# Mutating an antibody Fv against a HicB-like antitoxin

The target was a HicB-like antitoxin domain-containing protein from Chloroflexota.

Target sequence: MEFPALIDGEDGAFGVVFPDIPGVAAMGNTVEEALRNAEDALKDYAIETEVDGEELACPSPMQSVEVPEGSRVVSVSLVLPEVKVS

Starting Fv, numbered sequentially along each chain: VH: QVQLQQPGAELVKPGASVKLSCKASGYSFTFFFMNWVKQRPGQGLEWIGNILSYNGYTHYNEKFKNKATLTVDTSSSTAYMQLSSLTSDDSAVYYCANLYGEKSYWGQGTLVTVSA VL: DIVMTQAAPSVPVTPGESVSISCRSSKSVVSSSGTSLLYWFLQRPGQSPQLLIYRATNRLSGVPDRFSGSGSGTAFTLRISRVEAEDVGVYYCLQNLRLRYTFGAGTKLELK

The predicted pose of the binder on its target:
């Protein structure tokens, strides 16, 4: 699954938010680090949502996302992890 | 440079409310959580909660869920925390703070004194 | 929520000695990618807290190399070799897994 994400900042301080998932965000020193942390946050969201028995948010089309001045829209992949059986 | 500006002090009466401000500059405010931290004199740091400017999403420490209300004004790059039903236990320094990857920015703190 | 425990409320030290400050979490503070989201702060008297160590082991630029962080998962240590007078203050650990922050109660470093 591919979620739109918004990134803004400068070296040492990048923030990433997900328009479709209000409680998920990430930060990093570089764009690359911030996006890796965003992937981790998205995986954590997916694990918690599956454990709670809730449905994952549906990704919006990239062109429908409002992009604030100074920010960029990017795509962040969610690779669904296997849920451990206990 | 990133700066978080807070008023130095607030003197308030028991039972009243106070609204503390934290004005951010030197970075894009929208995509970062603003954290609020309480420190009573001679005591440790307690996390109150945070707010994401992008969409107003909040996390609260359970202890402060009925005491603090976090808001933002994105147009002025200012975060707010309202403290309600003030008692002497609320007398403390209140910091706003951000942690960005390897960076950490703290306001100088607002000393709230609750006194009749 | 994750409780952060710093067992020693204070540590007396003579300048030139080495000390270790412990921090334990009630649950793992490791992200999905294996990063320990554990931070060490120093608060000197009358000042705001300042970051020393990020992600358990990484010394912030400008922090003296006598400071080092170690540990993973639930148990962490800040080591200060050859303590100097300027190192006096309160040391806090912080975790921020899933953007929910928890501080330890603090460990005060005091000169004997």
């Amino acid at each position: 699954m591919e979620f739109p994400a918004l990134i803004d900042g400068e070296d040492g301080a990048f923030g990433v938010v997900f328009p479709d998932i209000p409680g998920v965000a990430a930060m990093g020193n570089t764009v690359e680090e911030a996006l890796r942390n965003a992937e981790d946050a998205l995986k954590d969201y997916a694990i918690e949502t599956e454990v709670d028995g809730e449905e994952l948010a549906c990704p919006s089309p990239m062109q429908s996302v409002e992009v604030p001045e100074g920010s960029r829209v990017v795509s962040v992949s969610l690779v669904l992890p296997e849920v451990k059986v206990s | 440079q990133v700066q978080l500006q807070q008023p130095g002090a607030e003197l308030v009466k028991p039972g009243a409310s106070v609204k503390l401000s934290c004005k951010a500059s030197g970075y894009s405010f929208t995509f970062f959580f603003m954290n609020w931290v309480k420190q009573r004199p001679g005591q440790g740091l307690e996390w109150i909660g945070n707010i994401l400017s992008y969409n107003g999403y909040t996390h609260y420490n359970e202890k402060f869920k009925n005491k603090a209300t976090l808001t933002v004004d994105t147009s002025s790059s200012t975060a707010y925390m309202q403290l309600s039903s003030l008692t002497s236990d609320d007398s403390a320094v209140y910091y706003c703070a951000n942690l960005y990857g390897e960076k950490s920015y703290w306001g100088q703190g607002t000393l709230v004194t609750v006194s009749a | 929520d994750i409780v952060m425990t710093q067992a020693a409320p204070s540590v007396p030290v003579t300048p030139g000695e080495s000390v270790s400050i412990s921090c334990r979490s009630s649950k793992s503070v490791v992200s999905s990618s294996g990063t320990s989201l554990l931070y060490w702060f120093l608060q000197r008297p009358g000042q705001s807290p300042q970051l020393l160590i990020y992600r358990a082991t990484n010394r912030l630029s400008g922090v003296p190399d006598r400071f080092s962080g170690s540990g993973s998962g639930t148990a962490f240590t800040l080591r200060i070799s050859r303590v100097e007078a300027e190192d006096v203050g309160v040391y806090y650990c912080l975790q921020n897994l899933r953007l929910r922050y928890t501080f330890g109660a603090g460990t005060k470093l005091e000169l004997k």

All structures and binding outcomes here came from computational predictions of the complex, not from measurement.

## Heavy-chain Y54→L and light-chain S32→H

In the starting design, the initial reference, heavy-chain Y54 lay against target L6, V17 and P19, while light-chain S32 touched target D40 and hydrogen-bonded to D44. Together, Y54→L and S32→H likely disfavored complex formation.

H32 contacted target D44, I47 and E48, but L54 kept only V17. Losing the broad aromatic ring may have outweighed the histidine's gains, although neither mutation was tested alone.

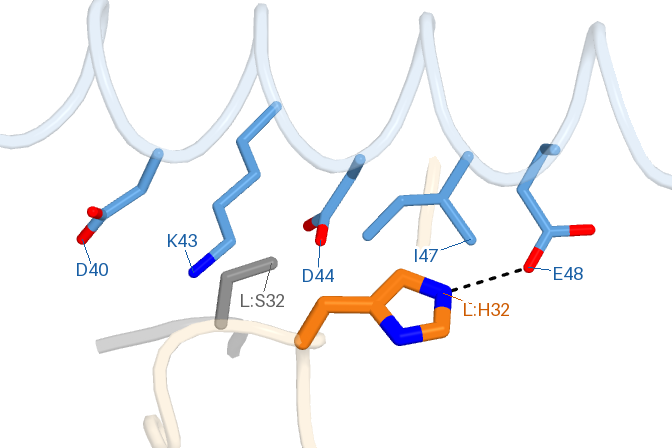
Light-chain S32→H, with the old side chain gray, the new one orange, and target D40, K43, D44, I47 and E48 blue. The close-ups each come from a single predicted structure, whose polar contacts are dashed; only those that persist from model to model count as bonds in the text.

## Heavy-chain F31→Q

Heavy-chain F31 sat among target L6, I7, D8, G15, V17, P68 and S71. With F31→Q on the binder, predicted binding fell relative to the reference.

Glutamine hydrogen-bonded to target S71 but lost L6, I7 and P68. A flexible amide probably covered this largely nonpolar patch less well than a ring.

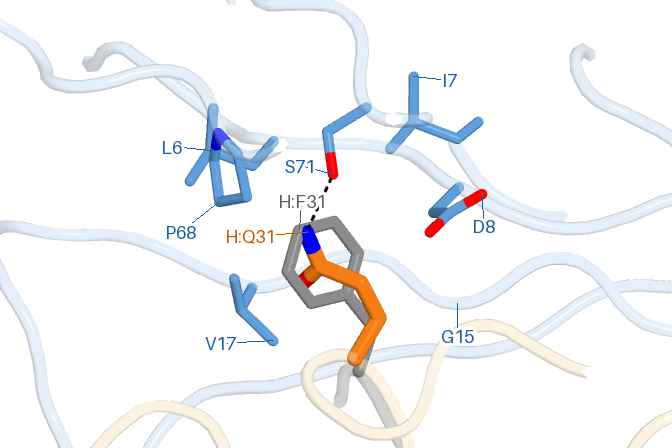
Heavy-chain F31→Q among target L6, I7, D8, V17, P68 and S71.

## Heavy-chain T30→R

Heavy-chain T30 had no consistent partner on the target. The T30→R variant was predicted to bind better and became the reference.

Arginine formed a salt bridge with target D8 and a hydrogen bond to the E69 backbone. Its length and positive charge apparently let it engage groups beyond threonine's reach.

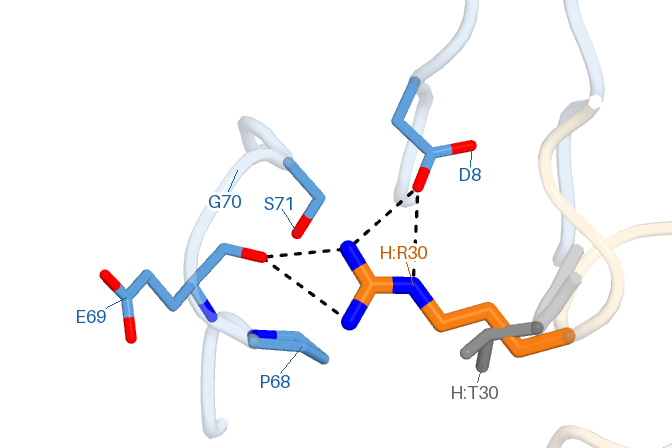
Heavy-chain T30→R with target D8 and the loop from P68 to S71.

## Heavy-chain G26→I

Heavy-chain G26 only grazed target E10. No effect on affinity was expected from G26→I, and the reference stood.

Isoleucine also just brushed E10, although heavy-chain F33 gained contact with target G23. At this edge of the interface, a hydrophobic side chain probably found little to bury itself against.

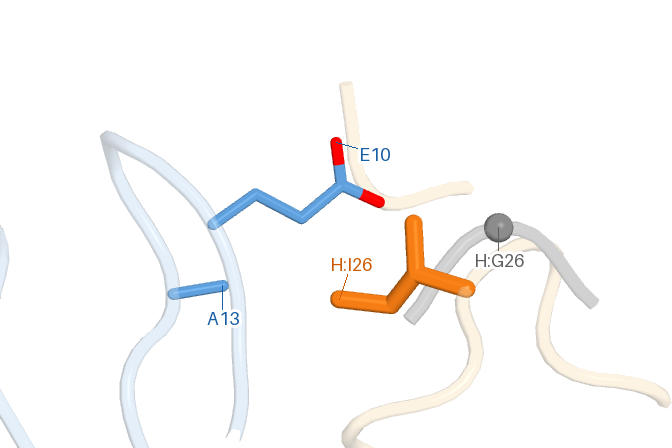
Heavy-chain G26→I near target E10 and A13.

## Heavy-chain Y54→I and K103→E

Heavy-chain Y54 covered target L6, V17 and P19, whereas K103 lay at the fringe of target G12 and N29. Combining Y54→I with K103→E likely hindered complex formation.

I54 left the tyrosine's patch and only skimmed target P68, while E103 remained peripheral. As with leucine at 54, lost ring packing was a plausible cause, but adding negative charge near an acidic target may also have mattered.

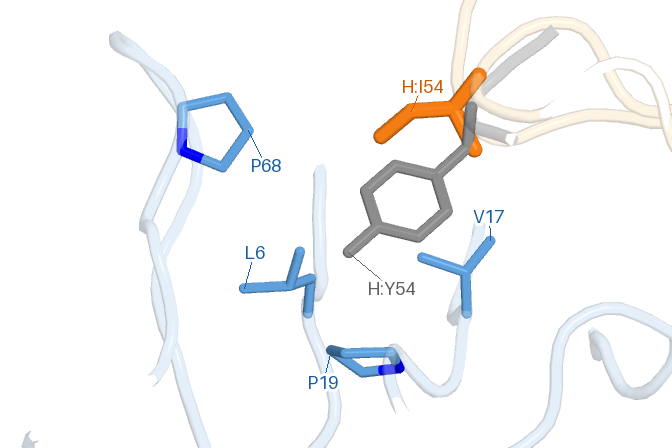
Heavy-chain Y54→I with target L6, V17, P19 and P68.

## Heavy-chain F32→S and Y57→F

Heavy-chain F32 rested on target A13, F14, G15 and M27, and Y57 on target P22 and G23. With F32→S and Y57→F, computed binding stayed level with the reference, and the pair was not kept.

S32 scarcely reached target M27, while F57 preserved the tyrosine's contacts, suggesting that the hydroxyl mattered little. New packing elsewhere, including heavy-chain L52 against target A25, may have offset the missing ring at 32.

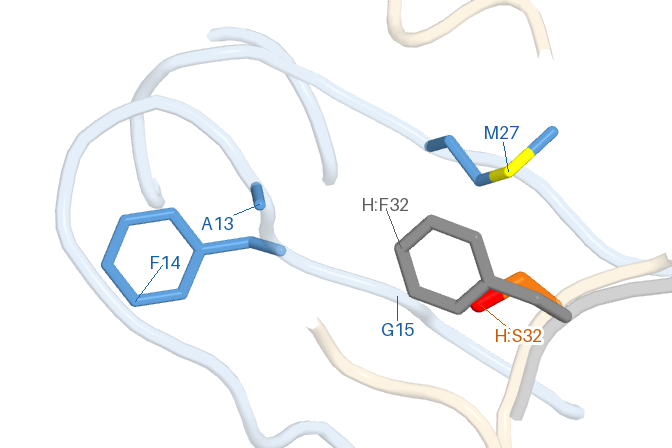
Heavy-chain F32→S with target A13, F14, G15 and M27.

## Heavy-chain F32→S and N55→D

Heavy-chain F32→S again removed the ring from target A13, F14, G15 and M27, now alongside N55→D, which replaced a hydrogen-bond partner of the target P22 backbone. This variant was predicted to bind better, and both mutations entered the reference.

D55 hydrogen-bonded to the target G23 backbone, and S32 again hardly met M27. Heavy-chain F33 and L52 gained packing against target G23, and L52 also against A25. Aspartate can accept a hydrogen bond from a backbone NH and may have settled this region more closely. The contrast with the preceding variant pointed toward D55, but position 57 also differed, so the credit remained shared.

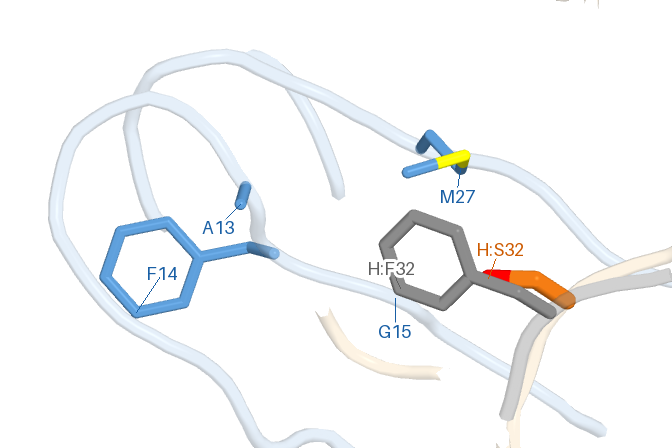
Heavy-chain F32→S beside target M27 and the strand from A13 to G15.

## Heavy-chain Y100→I

Heavy-chain Y100 leaned on target A26, M27 and N37. The expected effect of Y100→I on affinity was negligible, so tyrosine stayed.

I100 contacted target A13 and M27, and its backbone hydrogen-bonded to N29. Heavy-chain E102 and K103 meanwhile lost their own hydrogen bonds to that residue, so gains and losses seemed to cancel.

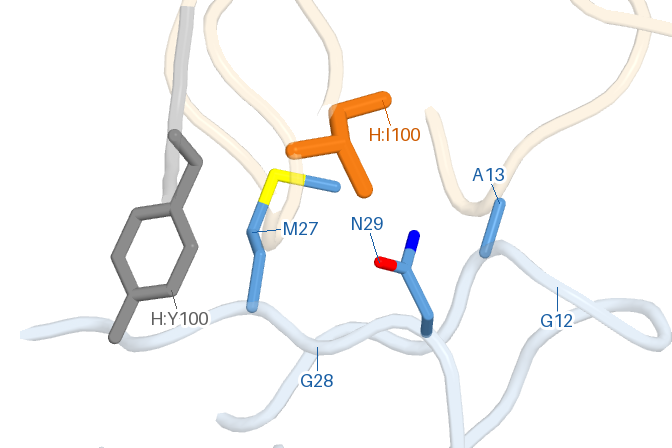
Heavy-chain Y100→I, with the old binder overlaid on the new pose, near target A13, M27 and N29.

## Heavy-chain S53→P

Heavy-chain S53 made no lasting contact with the target. S53→P likely left complex formation unaffected and was not adopted.

Proline did not engage the target either, though some packing appeared elsewhere. The loop apparently tolerated a more restricted backbone without profiting from it.

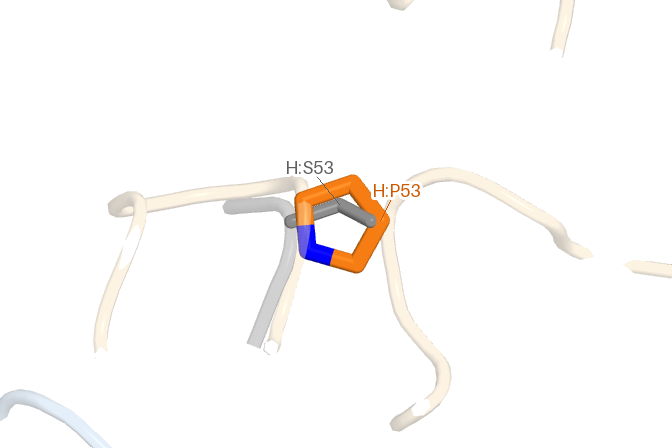
Heavy-chain S53→P, with no target residue near enough to be drawn.

## Light-chain S32→G and L99→N

Light-chain S32 held target D44 through packing and through side-chain and backbone hydrogen bonds, while L99 merely brushed target G23. With S32→G and L99→N, predicted binding rose, and this variant became the reference.

G32 kept the backbone bond, and N99 remained marginal. Light-chain S33 gained a hydrogen bond to target D44, and light-chain R98 moved its salt bridge from target E48 to D52. Glycine's flexibility may have improved the fit to this acidic helix, but the mutations' contributions could not be separated.

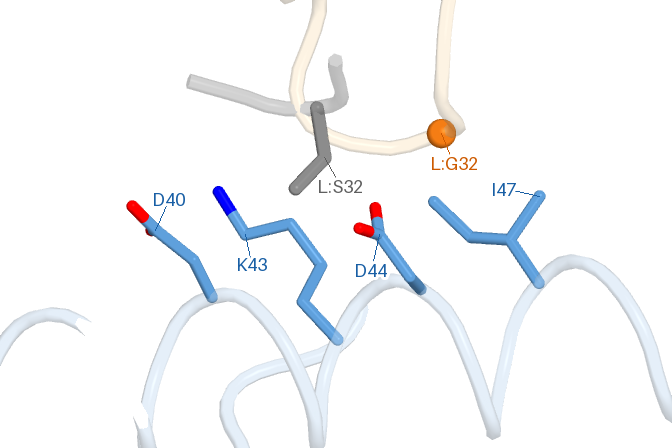
Light-chain S32→G with target D40, K43, D44 and I47.

## Heavy-chain F31→Y

Heavy-chain F31 nestled against target L6, I7, D8, G15, V17 and S71. The F31→Y variant was predicted to bind about as well, and phenylalanine was retained.

Tyrosine preserved all that packing and added a hydrogen bond to target S71. Since glutamine had also bonded to S71 yet fared worse, the ring appeared to be what mattered.

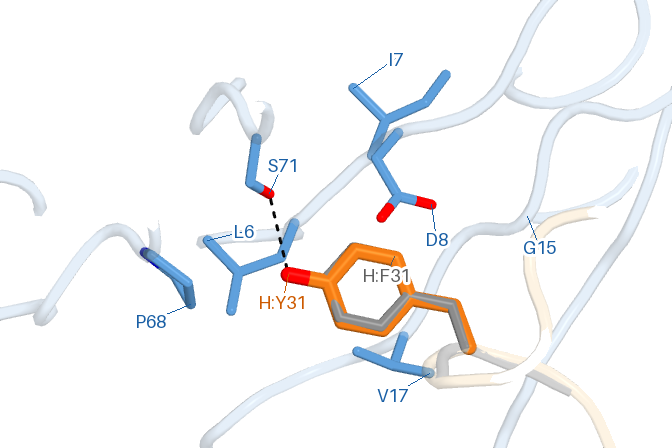
Heavy-chain F31→Y among target L6, I7, D8, G15, V17 and S71.

## Heavy-chain F31→G and S32→F

Heavy-chain F31→G removed the ring from the patch around target L6 and V17, while S32→F restored a ring where serine had grazed target M27. The predicted effect on affinity was strongly detrimental.

G31 made only glancing contacts, and F32 packed against M27 without recovering its original partners A13, F14 and G15. Heavy-chain F33 lost target A25, and heavy-chain L52 lost V17. A neighboring ring seemingly could not substitute for the one at 31, though either mutation might have disturbed the loop.

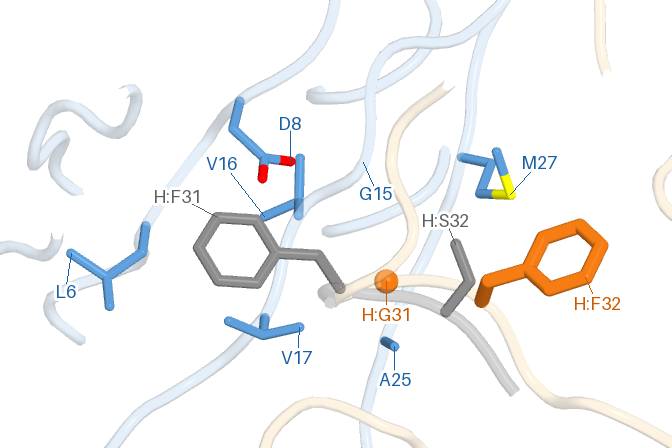
Heavy-chain F31→G and S32→F with target L6, G15, V17, A25 and M27.

## Heavy-chain L52→W

Heavy-chain L52 fitted against target V17, G23 and A25. L52→W likely disfavored complex formation by a wide margin.

Tryptophan added target I21, P22 and V24, but hydrogen bonds disappeared between heavy-chain D55 and target G23 and between light-chain S33 and target D44. The bulky indole probably displaced the surrounding interface, showing how extra local contact can accompany a poorer overall fit.

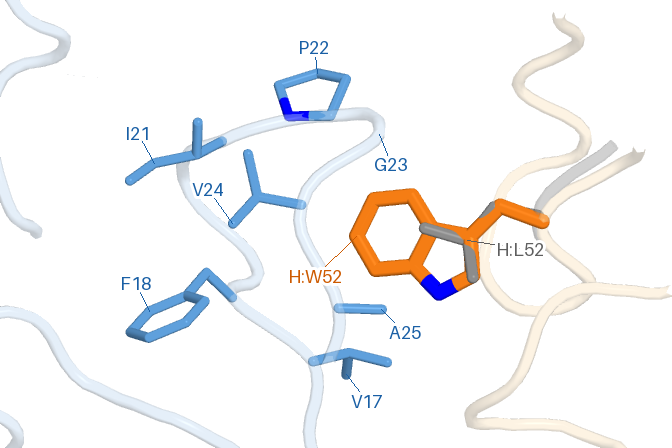
Heavy-chain L52→W with target V17, F18 and the stretch from I21 to A25.

## Heavy-chain S32→V

Heavy-chain S32 made only faint contact with target M27. With S32→V, modelled binding dropped below the reference.

Valine packed against M27, but heavy-chain Y100 shifted from target A26 and N37 to A13 and F14, and heavy-chain F33 lost target G23. The branched side chain may have crowded its neighbors into a less favorable arrangement.

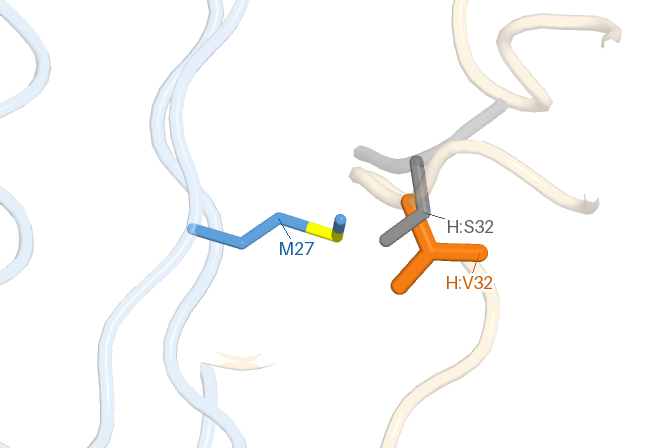
Heavy-chain S32→V beside target M27.

## Heavy-chain R30→N and Y57→R

Heavy-chain R30 engaged target D8 and the E69 backbone, while Y57 lay on target P22 and G23. The expected effect of R30→N with Y57→R on affinity was unfavorable.

N30 lost both the salt bridge and the hydrogen bond, whereas R57 kept the tyrosine's partners. Given the earlier result for T30→R alone, losing R30 was the likelier cause, although a cost from R57 could not be excluded.

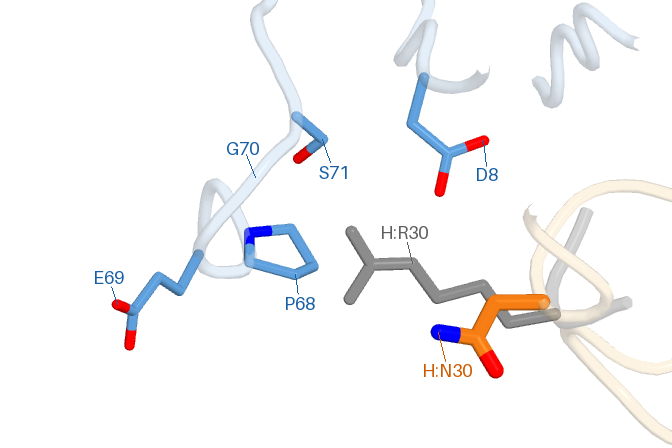
Heavy-chain R30→N with target D8, P68, E69, G70 and S71.

## The final design and the target's preferences

The best design carried heavy-chain T30→R, F32→S and N55→D with light-chain S32→G and L99→N. It was predicted to bind far better than the starting design, and its interface was modelled with confidence.

Final sequence: VH: QVQLQQPGAELVKPGASVKLSCKASGYSFRFSFMNWVKQRPGQGLEWIGNILSYDGYTHYNEKFKNKATLTVDTSSSTAYMQLSSLTSDDSAVYYCANLYGEKSYWGQGTLVTVSA VL: DIVMTQAAPSVPVTPGESVSISCRSSKSVVSGSGTSLLYWFLQRPGQSPQLLIYRATNRLSGVPDRFSGSGSGTAFTLRISRVEAEDVGVYYCLQNLRNRYTFGAGTKLELK

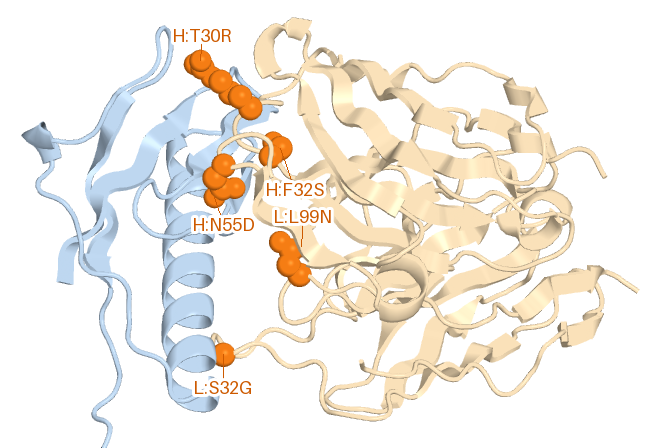
The final complex, with the target pale blue, the binder pale orange and the mutated side chains as orange spheres.

The predictions favored heavy-chain packing on the target strands around L6, V17 and A25, supplied by phenylalanine or tyrosine at 31, a moderately sized leucine at 52 and probably an aromatic ring at 54. Heavy-chain F33, which was never varied, and Y57 extended this surface toward target G23, while position 100 accepted either tyrosine or isoleucine against target M27.

Around that core, they favored well-placed polar groups, most clearly heavy-chain R30 reaching target D8 and the E69 backbone. Heavy-chain S32 with D55, and light-chain G32 with N99, were supported as pairs. Light-chain G32, S33 and R98 met the acidic target helix from D40 to D52 with hydrogen bonds and a positive charge.

On the heavy chain, the predictions argued against removing the ring at 31, placing tryptophan at 52 or placing valine at 32. Less directly, from paired mutations, they also disfavored aliphatic residues at 54 and giving up the arginine at 30.